# Fitting a nanobody to a Peptidase M15A domain

How can one binder suit both oily side chains and polar backbone? This site, on a Peptidase M15A C-terminal domain-containing protein from Enterobacterales, presents both. A helix displays proline, tyrosine, histidine and valines, while a nearby loop and strand offer polar groups that need hydrogen-bond partners once water is displaced.

Target sequence: MAPTPLSAHFNKEEFACNDGCGGDFDVPPELINILEIARAAFNEPIHINSGFRCVPYNHVVGGATNSFHLKAWAADIVINNVSPKKVYDYFDQTDPDKYGVIEYDTFVHIDVRAIKYHKPLN

Starting nanobody: EVQLVESGGRLVRTGGSLRLSCAASGSGFGTYIMGWFRQAPGKEREVVALINPSGSITWHADFVKGRFTISRDNAKNTVYLQMNSLKPEDTAVYYCAAIDEETKKNYWGQGTQVTVSS

Co-folded model of the target and the binder:
């Protein structure tokens, strides 16, 4: 099937629940926009490790019951050739008063929550 | 990569019990989230149960809670679905799935038919 474009570099299918459930979701344009800006800033592809999560999948991966992944407001990302710390620092510095940004060992979580939450790994 | 083969589907009476098995071959079984999905004719495929790699966290759909139990035996590379108190509404093809969180690849078995007579 042809991909469903959301922007120049992101397709809807990249944000689908990883369990293959086929659950429907809408990714906020604001999330796509900040990802495109980050991609341009690093000049590297961004991989979406996890976008939308259905309730069953969110549960078995240990996700919070109010996770922003449940409504497709969040993405766990890896940027080619860029460490999670550098990705975290980018969002922390670029949008210091907005969004959820959480650094993990191998990826960064970014979401478009109403009240800022930025948490580095250490 | 992993290949999945389901077995155990058959015709059973309402109120009966059945155990489905899904044997995995290949590498990486202990790192996958495993699941059972089902699809009835004319309906979309739906998740029945999921289990994390260690087996410590499970999820079951409300329509099967108290009746179905997912489990896994990582030494045998096998995932199970114990199905009790079967109803005609449980009639479907049941699929085993393996989910590789690192690569985002999903692996599916061929399915096994469960038919529950009234």
């Amino acid at each position: 099937m042809a991909p469903t474009p959301l922007s120049a570099h992101f397709n809807k299918e990249e944000f689908a629940c990883n369990d293959g459930c086929g659950g429907d979701f809408d990714v906020p344009p604001e999330l796509i926009n900040i990802l495109e800006i980050a991609r341009a800033a690093f000049n590297e592809p961004i991989h979406i490790n996890s976008g939308f999560r259905c309730v069953p999948y969110n549960h078995v991966v240990g996700g919070a019951t109010n996770s922003f992944h449940l409504k497709a407001w969040a993405a766990d990302i890896v940027i080619n050739n860029v460490s999670p710390k550098k990705v975290y620092d980018y969002f922390d510095q670029t949008d210091p008063d907005k969004y959820g940004v959480i650094e993990y060992d191998t990826f960064v979580h970014i979401d478009v929550r109403a009240i800022k939450y930025h948490k580095p790994l250490n | 990569e992993v290949q999945l083969v389901e077995s155990g589907g058959r015709l059973v009476r309402t109120g009966g019990s059945l155990r489905l098995s899904c044997a995995a071959s290949g590498s990486g079984f202990g790192t996958y989230i495993m699941g059972w999905f089902r699809q009835a004719p004319g309906k979309e495929r739906e998740v029945v149960a999921l289990i994390n790699p260690s087996g410590s966290i499970t999820w079951h759909a409300d329509f099967v809670k108290g009746r179905f139990t997912i489990s896994r035996d990582n030494a045998k590379n096998t995932v199970y679905l114990q199905m009790n108190s079967l109803k005609p509404e449980d009639t479907a093809v049941y699929y085993c799935a393996a989910i590789d969180e690192e690569t985002k690849k999903n692996y599916w078995g061929q399915g096994t038919q469960v038919t529950v007579s009234s």

Every structure and binding effect here is a computed prediction, plausible but unmeasured. Numbering runs sequentially along each chain, without an antibody scheme.

At the start, the binder's I33, V47, L50, I57 and W59 lie against the target helix spanning P56 to V61. Its third binding loop, CDR3, reaches the target's E14, loop residues N18 and D19, strand residues I48 and N49, and Y57 of the helix. Each mutant is made from the running best and compared with it.

## The helix face and its borders

What happens with G30->S in CDR1, T58->P in CDR2 and K105->L in CDR3?

Result: The mutant is less likely to bind, by the model, and is set aside. Binder positions 30 and 105 have no lasting target contact before or after, and proline keeps the backbone hydrogen bond from position 58 to target H59. The binder's I57, however, loses contact with target V60. Proline may constrain its neighbour, but the three mutations cannot be separated.

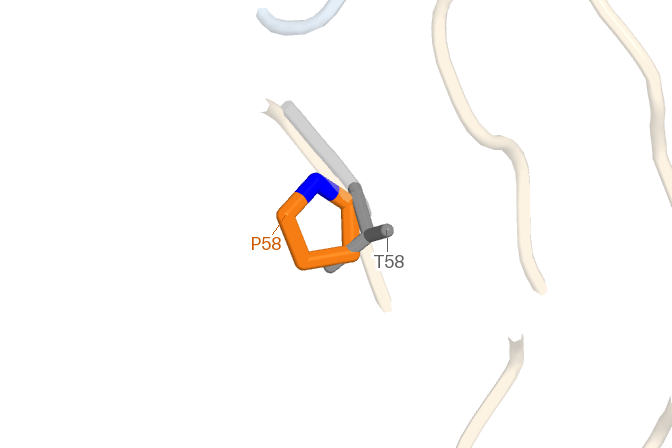
T58->P, with the old side chain gray and the new one orange; target residues, blue in close-ups, are too distant to appear here. Throughout, dashed lines are the polar contacts of just the one model drawn; a bond that most other predictions lack is treated as absent in the text.

What does L50->F do in CDR2?

Result: It is expected to help, and this mutant becomes the running best. Leucine touches target P56 and V60; phenylalanine keeps both and also reaches D19 and Y57. The binder's I99 gains contact with Y57 too. The broad ring probably fills space between the target's helix and loop.

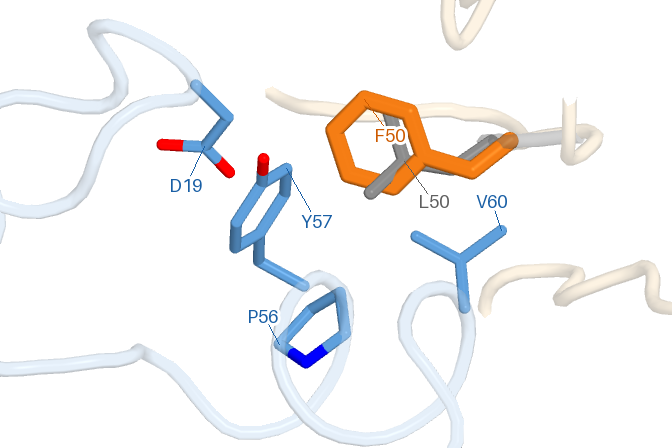
L50->F beside target D19, P56, Y57 and V60.

How does E101->M in CDR3 fare?

Result: The model makes binding less likely, so glutamate stays. It rests against target Y57 and hydrogen-bonds to it, whereas methionine only grazes N49, Y57 and V61. A polar interaction seems to be given up for little packing in return.

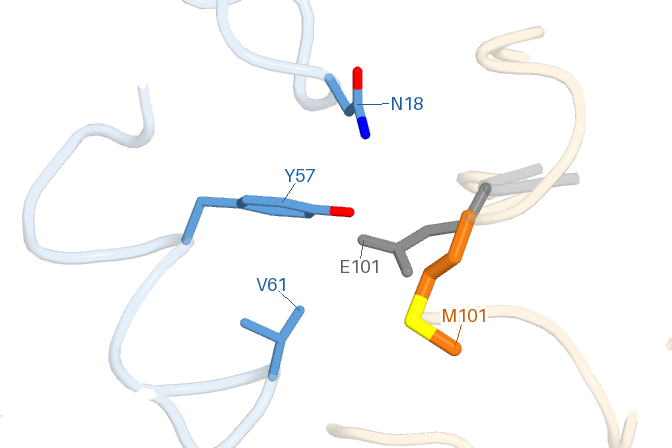
E101->M with target N18, Y57 and V61.

What follows from I57->Q and T58->R in CDR2, together with I99->T in CDR3?

Result: The combination is expected to hurt greatly and is dropped. In the running best, binder I57 lies against target H59 and V60, T58 bonds through backbone to H59, and I99 meets target D19 and Y57. The mutant cannot be placed reliably, so its contacts are unknown. Making two hydrophobic contact residues polar is a plausible cause.

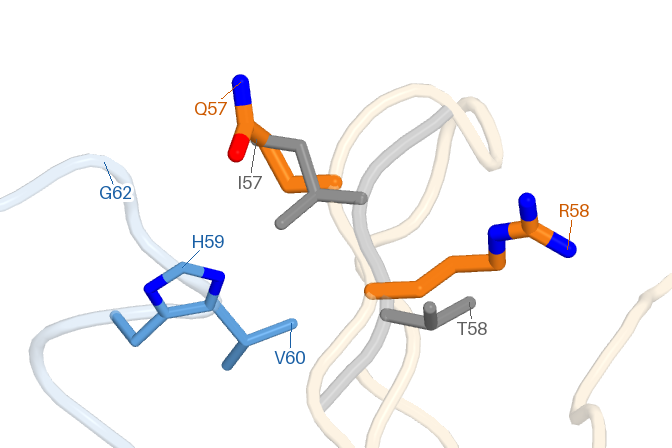
I57->Q and T58->R near target H59, V60 and G62.

What about one mutation in each CDR: I33->P, F50->L and D100->S?

Result: This mutant is far less likely to bind, by the model, and is not kept. No dependable complex emerges. Beforehand, binder I33 touches target Y57 and V60, F50 spans helix and loop, and D100 has no steady partner. Leucine gives up the earlier gain, and proline may distort CDR1, though their shares are unknown.

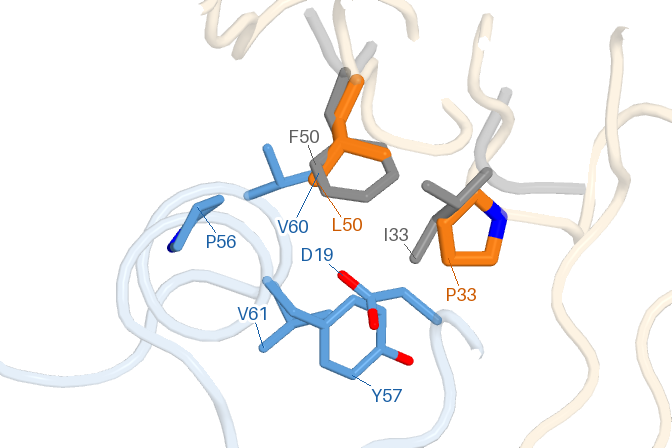
F50->L and I33->P among target D19, P56, Y57, V60 and V61.

## CDR3 and the CDR2 flank

What is the effect of K104->N in CDR3?

Result: It is expected to hurt badly, and lysine stays. Lysine hydrogen-bonds to the backbone of target E14 and I48 while leaning on N18. Asparagine instead touches and bonds to target N18 and N49, the latter at its backbone, and binder E101 loses its bond to target Y57. A short, neutral amide apparently cannot replace a long, charged side chain suited to reaching backbone carbonyls.

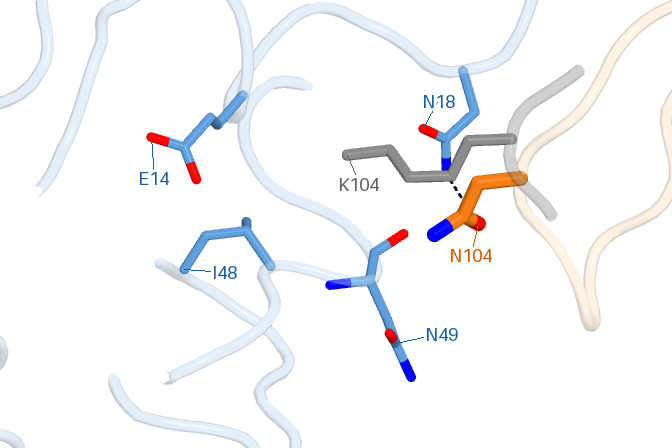
K104->N with target E14, N18, I48 and N49.

How does the design respond to I99->V in CDR3?

Result: Predicted binding is essentially unchanged, and the running best keeps isoleucine. Valine preserves the contacts with target D19 and Y57 and also touches N18. Either branched hydrophobic residue seems adequate here.

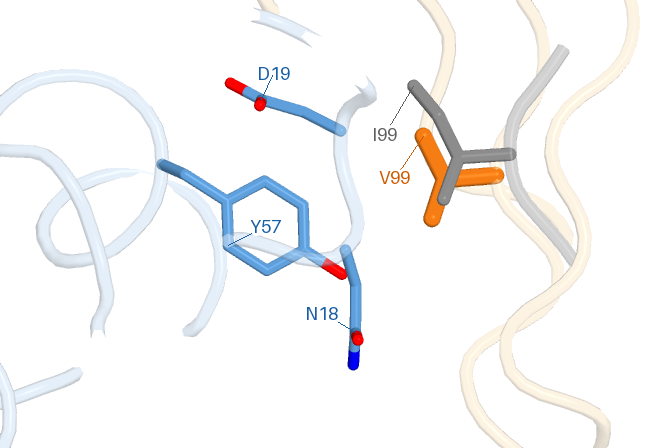
I99->V beside target N18, D19 and Y57.

What does I57->F do in CDR2?

Result: Binding becomes far less likely, by the model, so isoleucine remains. It fits against target H59 and V60, while the phenylalanine mutant has no trustworthy placement. Both residues are hydrophobic, which suggests that size or shape is the obstacle.

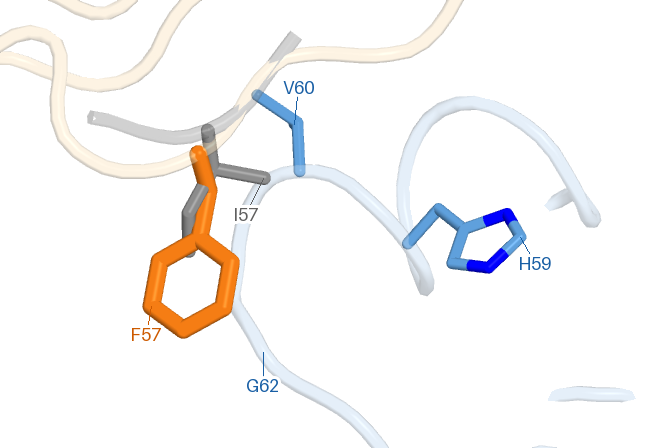
I57->F near target H59, V60 and G62.

And T103->S, in CDR3?

Result: It is expected neither to help nor to hurt, and is not carried forward. Neither side chain makes steady contact with the target, so the lost methyl group probably has little role at the interface.

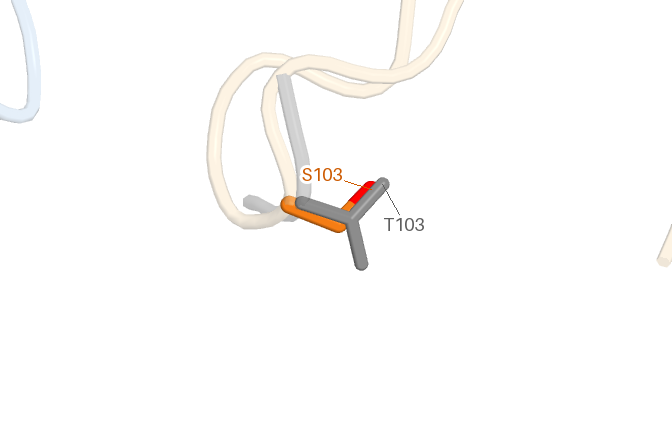
T103->S, with no target residue near enough to draw.

What comes of combining T58->N and W59->G in CDR2 with I99->Q in CDR3?

Result: The model rates this mutant much less likely to bind, and it is discarded. The original residues supply a backbone bond to target H59, a tryptophan ring against P56 and H59, and packing on D19 and Y57. The new arrangement is too uncertain to read. Glycine removes the whole ring and glutamine makes a hydrophobic contact polar, and either could matter.

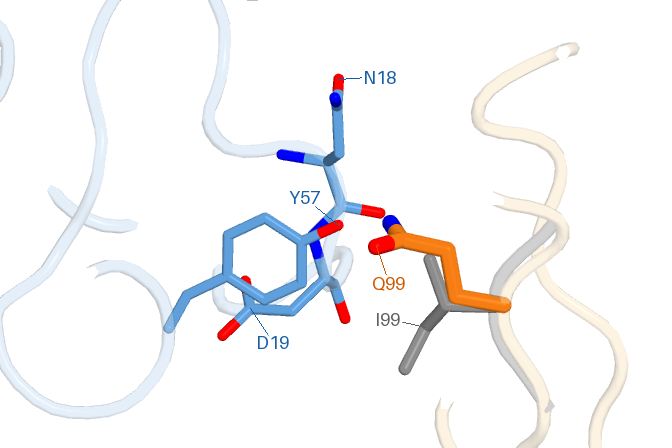
I99->Q with target N18, D19 and Y57, the mutant laid onto the earlier design's pose.

How do W59->Q in CDR2 and I99->S and K104->R in CDR3 act together?

Result: They are expected to hurt severely, and none is kept. With no reliable complex, only the old contacts can guide us: binder W59 on target P56 and H59, I99 on D19 and Y57, and K104 bonded to the backbone of E14 and I48. Arginine keeps the charge, but the other mutations shed nonpolar surface, so it cannot be judged alone.

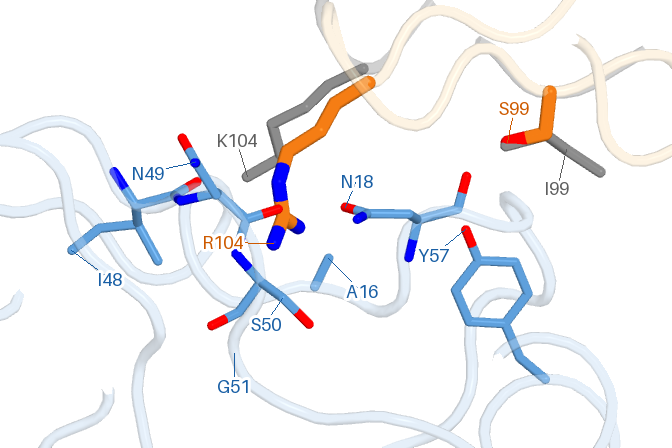
K104->R and I99->S laid onto the earlier design's pose, with target A16, N18, I48, N49, S50, G51 and Y57.

## Where helix, loop and strand meet

What does F50->I do in CDR2?

Result: By the model, it makes binding far less likely, and phenylalanine stays. Isoleucine touches target P56 and V60 but misses D19 and Y57. Binder I99 also loses Y57, and K104 loses its bond to the target's E14 backbone. Like leucine, isoleucine seems to lack the reach to bridge helix and loop.

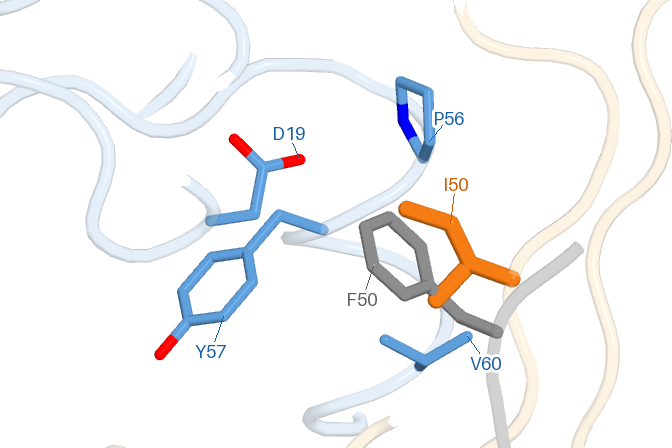
F50->I beside target D19, P56, Y57 and V60.

What happens when CDR3 takes D100->S, E101->M and E102->T?

Result: The trio is expected to help greatly and gives the new running best. Binder positions 100 and 102 previously lack steady contacts; now S100 brushes target N18 and Y57, while T102 makes a backbone hydrogen bond to H47 and rests on N49. M101 trades glutamate's contacts with target Y57 for packing on V61 and a backbone bond to N18. Binder K104 gains contact with target A16 and a bond to N18 but releases the I48 backbone, and I99 leaves Y57.

E101->M alone is predicted to hurt, so context matters. Removing three negative charges may let CDR3 settle differently near the target's acidic E14 and D19, but no single mutation can take the credit.

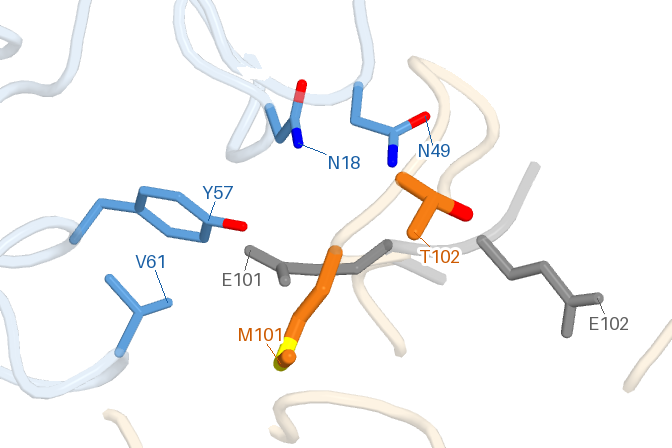
E101->M and E102->T with target N18, N49, Y57 and V61.

How does I33->V in CDR1 fare on this background?

Result: The mutant is more likely to bind, by the model, and takes over as the running best. Isoleucine here touches target V60 and V61, and valine only V60. Yet binder S100 gains a backbone bond to target N18, and K104 gains packing on E14. The smaller side chain may leave room for CDR3 to seat more closely.

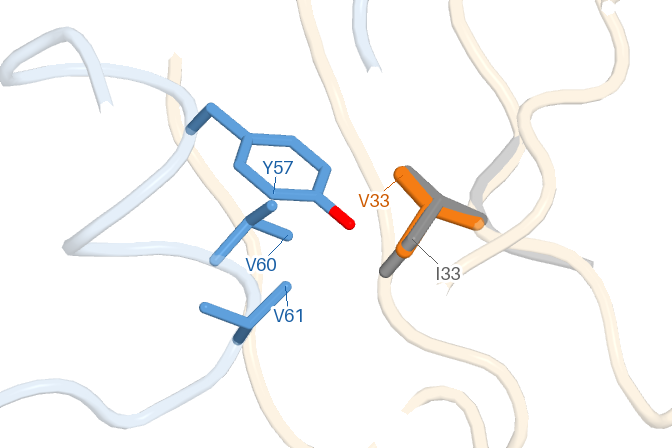
I33->V near target Y57, V60 and V61.

What about V33->W, F50->Y and N106->R, spread across the three CDRs?

Result: Together they are expected to hurt greatly, and the running best stands. Before the change, binder V33 touches target V60, F50 bridges helix and loop, and N106 bonds to the backbone of target N18. Afterwards no credible placement is found. All three side chains grow, so crowding is a reasonable guess.

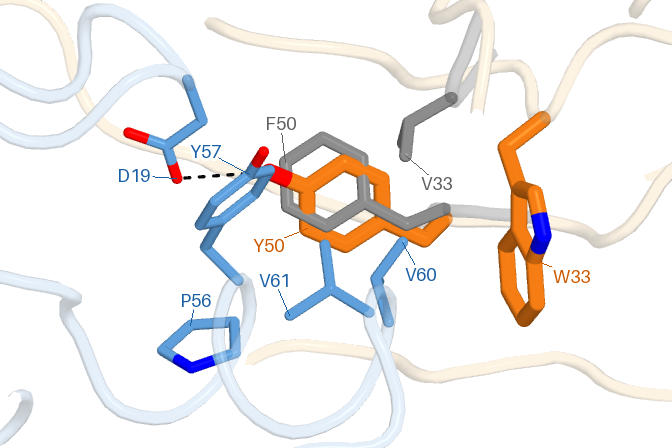
F50->Y and V33->W among target D19, P56, Y57, V60 and V61.

What does K104->W do in CDR3?

Result: The model finds binding much less likely, and lysine is retained. Lysine lies along target E14, A16 and N18, bonding to N18 and the E14 backbone; tryptophan only rests on N49. Binder S100 and M101 lose their backbone bonds to N18, and binder N52 loses target V60. New contacts from binder V47 to target P56 and from I99 to Y57 apparently cannot make up for the lost polar network.

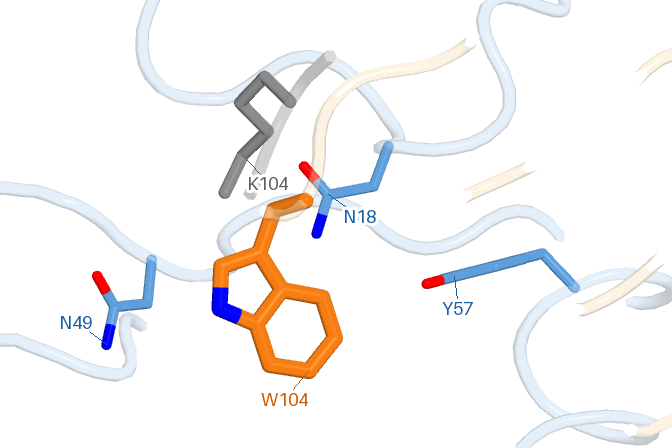
K104->W with target N18, N49 and Y57, the old binder laid onto the new pose.

## The whole interface

The best design overall carries I33->V, L50->F, D100->S, E101->M and E102->T. By the model, it is far more likely to bind than the starting nanobody, and its interface is predicted with confidence.

Final nanobody: EVQLVESGGRLVRTGGSLRLSCAASGSGFGTYVMGWFRQAPGKEREVVAFINPSGSITWHADFVKGRFTISRDNAKNTVYLQMNSLKPEDTAVYYCAAISMTTKKNYWGQGTQVTVSS

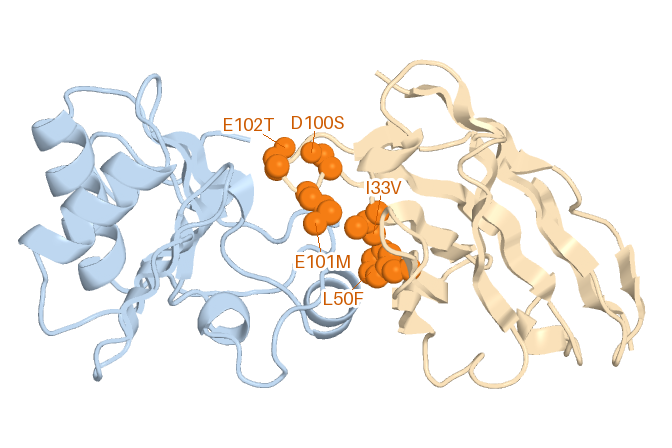
The final complex, with the target pale blue, the binder pale orange and side chains that differ from the start as orange spheres.

Against the target helix, the predictions favor hydrophobic side chains of carefully matched size. Binder F50 provides a ring spanning target D19, P56, Y57 and V60. Around it sit a small valine at 33 and N52 on target V60, a branched isoleucine at 57 on H59 and V60, and tryptophan at 59 on P56 and H59, though that tryptophan is never tested alone.

Along the target's loop and strand, they favor isoleucine or valine at binder position 99, lysine at 104 to reach target E14 and N18, and the uncharged S100, M101 and T102 as a set, making backbone bonds to target N18 and H47. Binder T58 and N106 add hydrogen bonds whose individual worth is untested.

The predictions argue against leucine or isoleucine at binder position 50, phenylalanine at 57, asparagine or tryptophan at 104, and methionine at 101 while its neighbours remain acidic. They also disfavor making several hydrophobic contacts polar, or enlarging several contact residues, at once.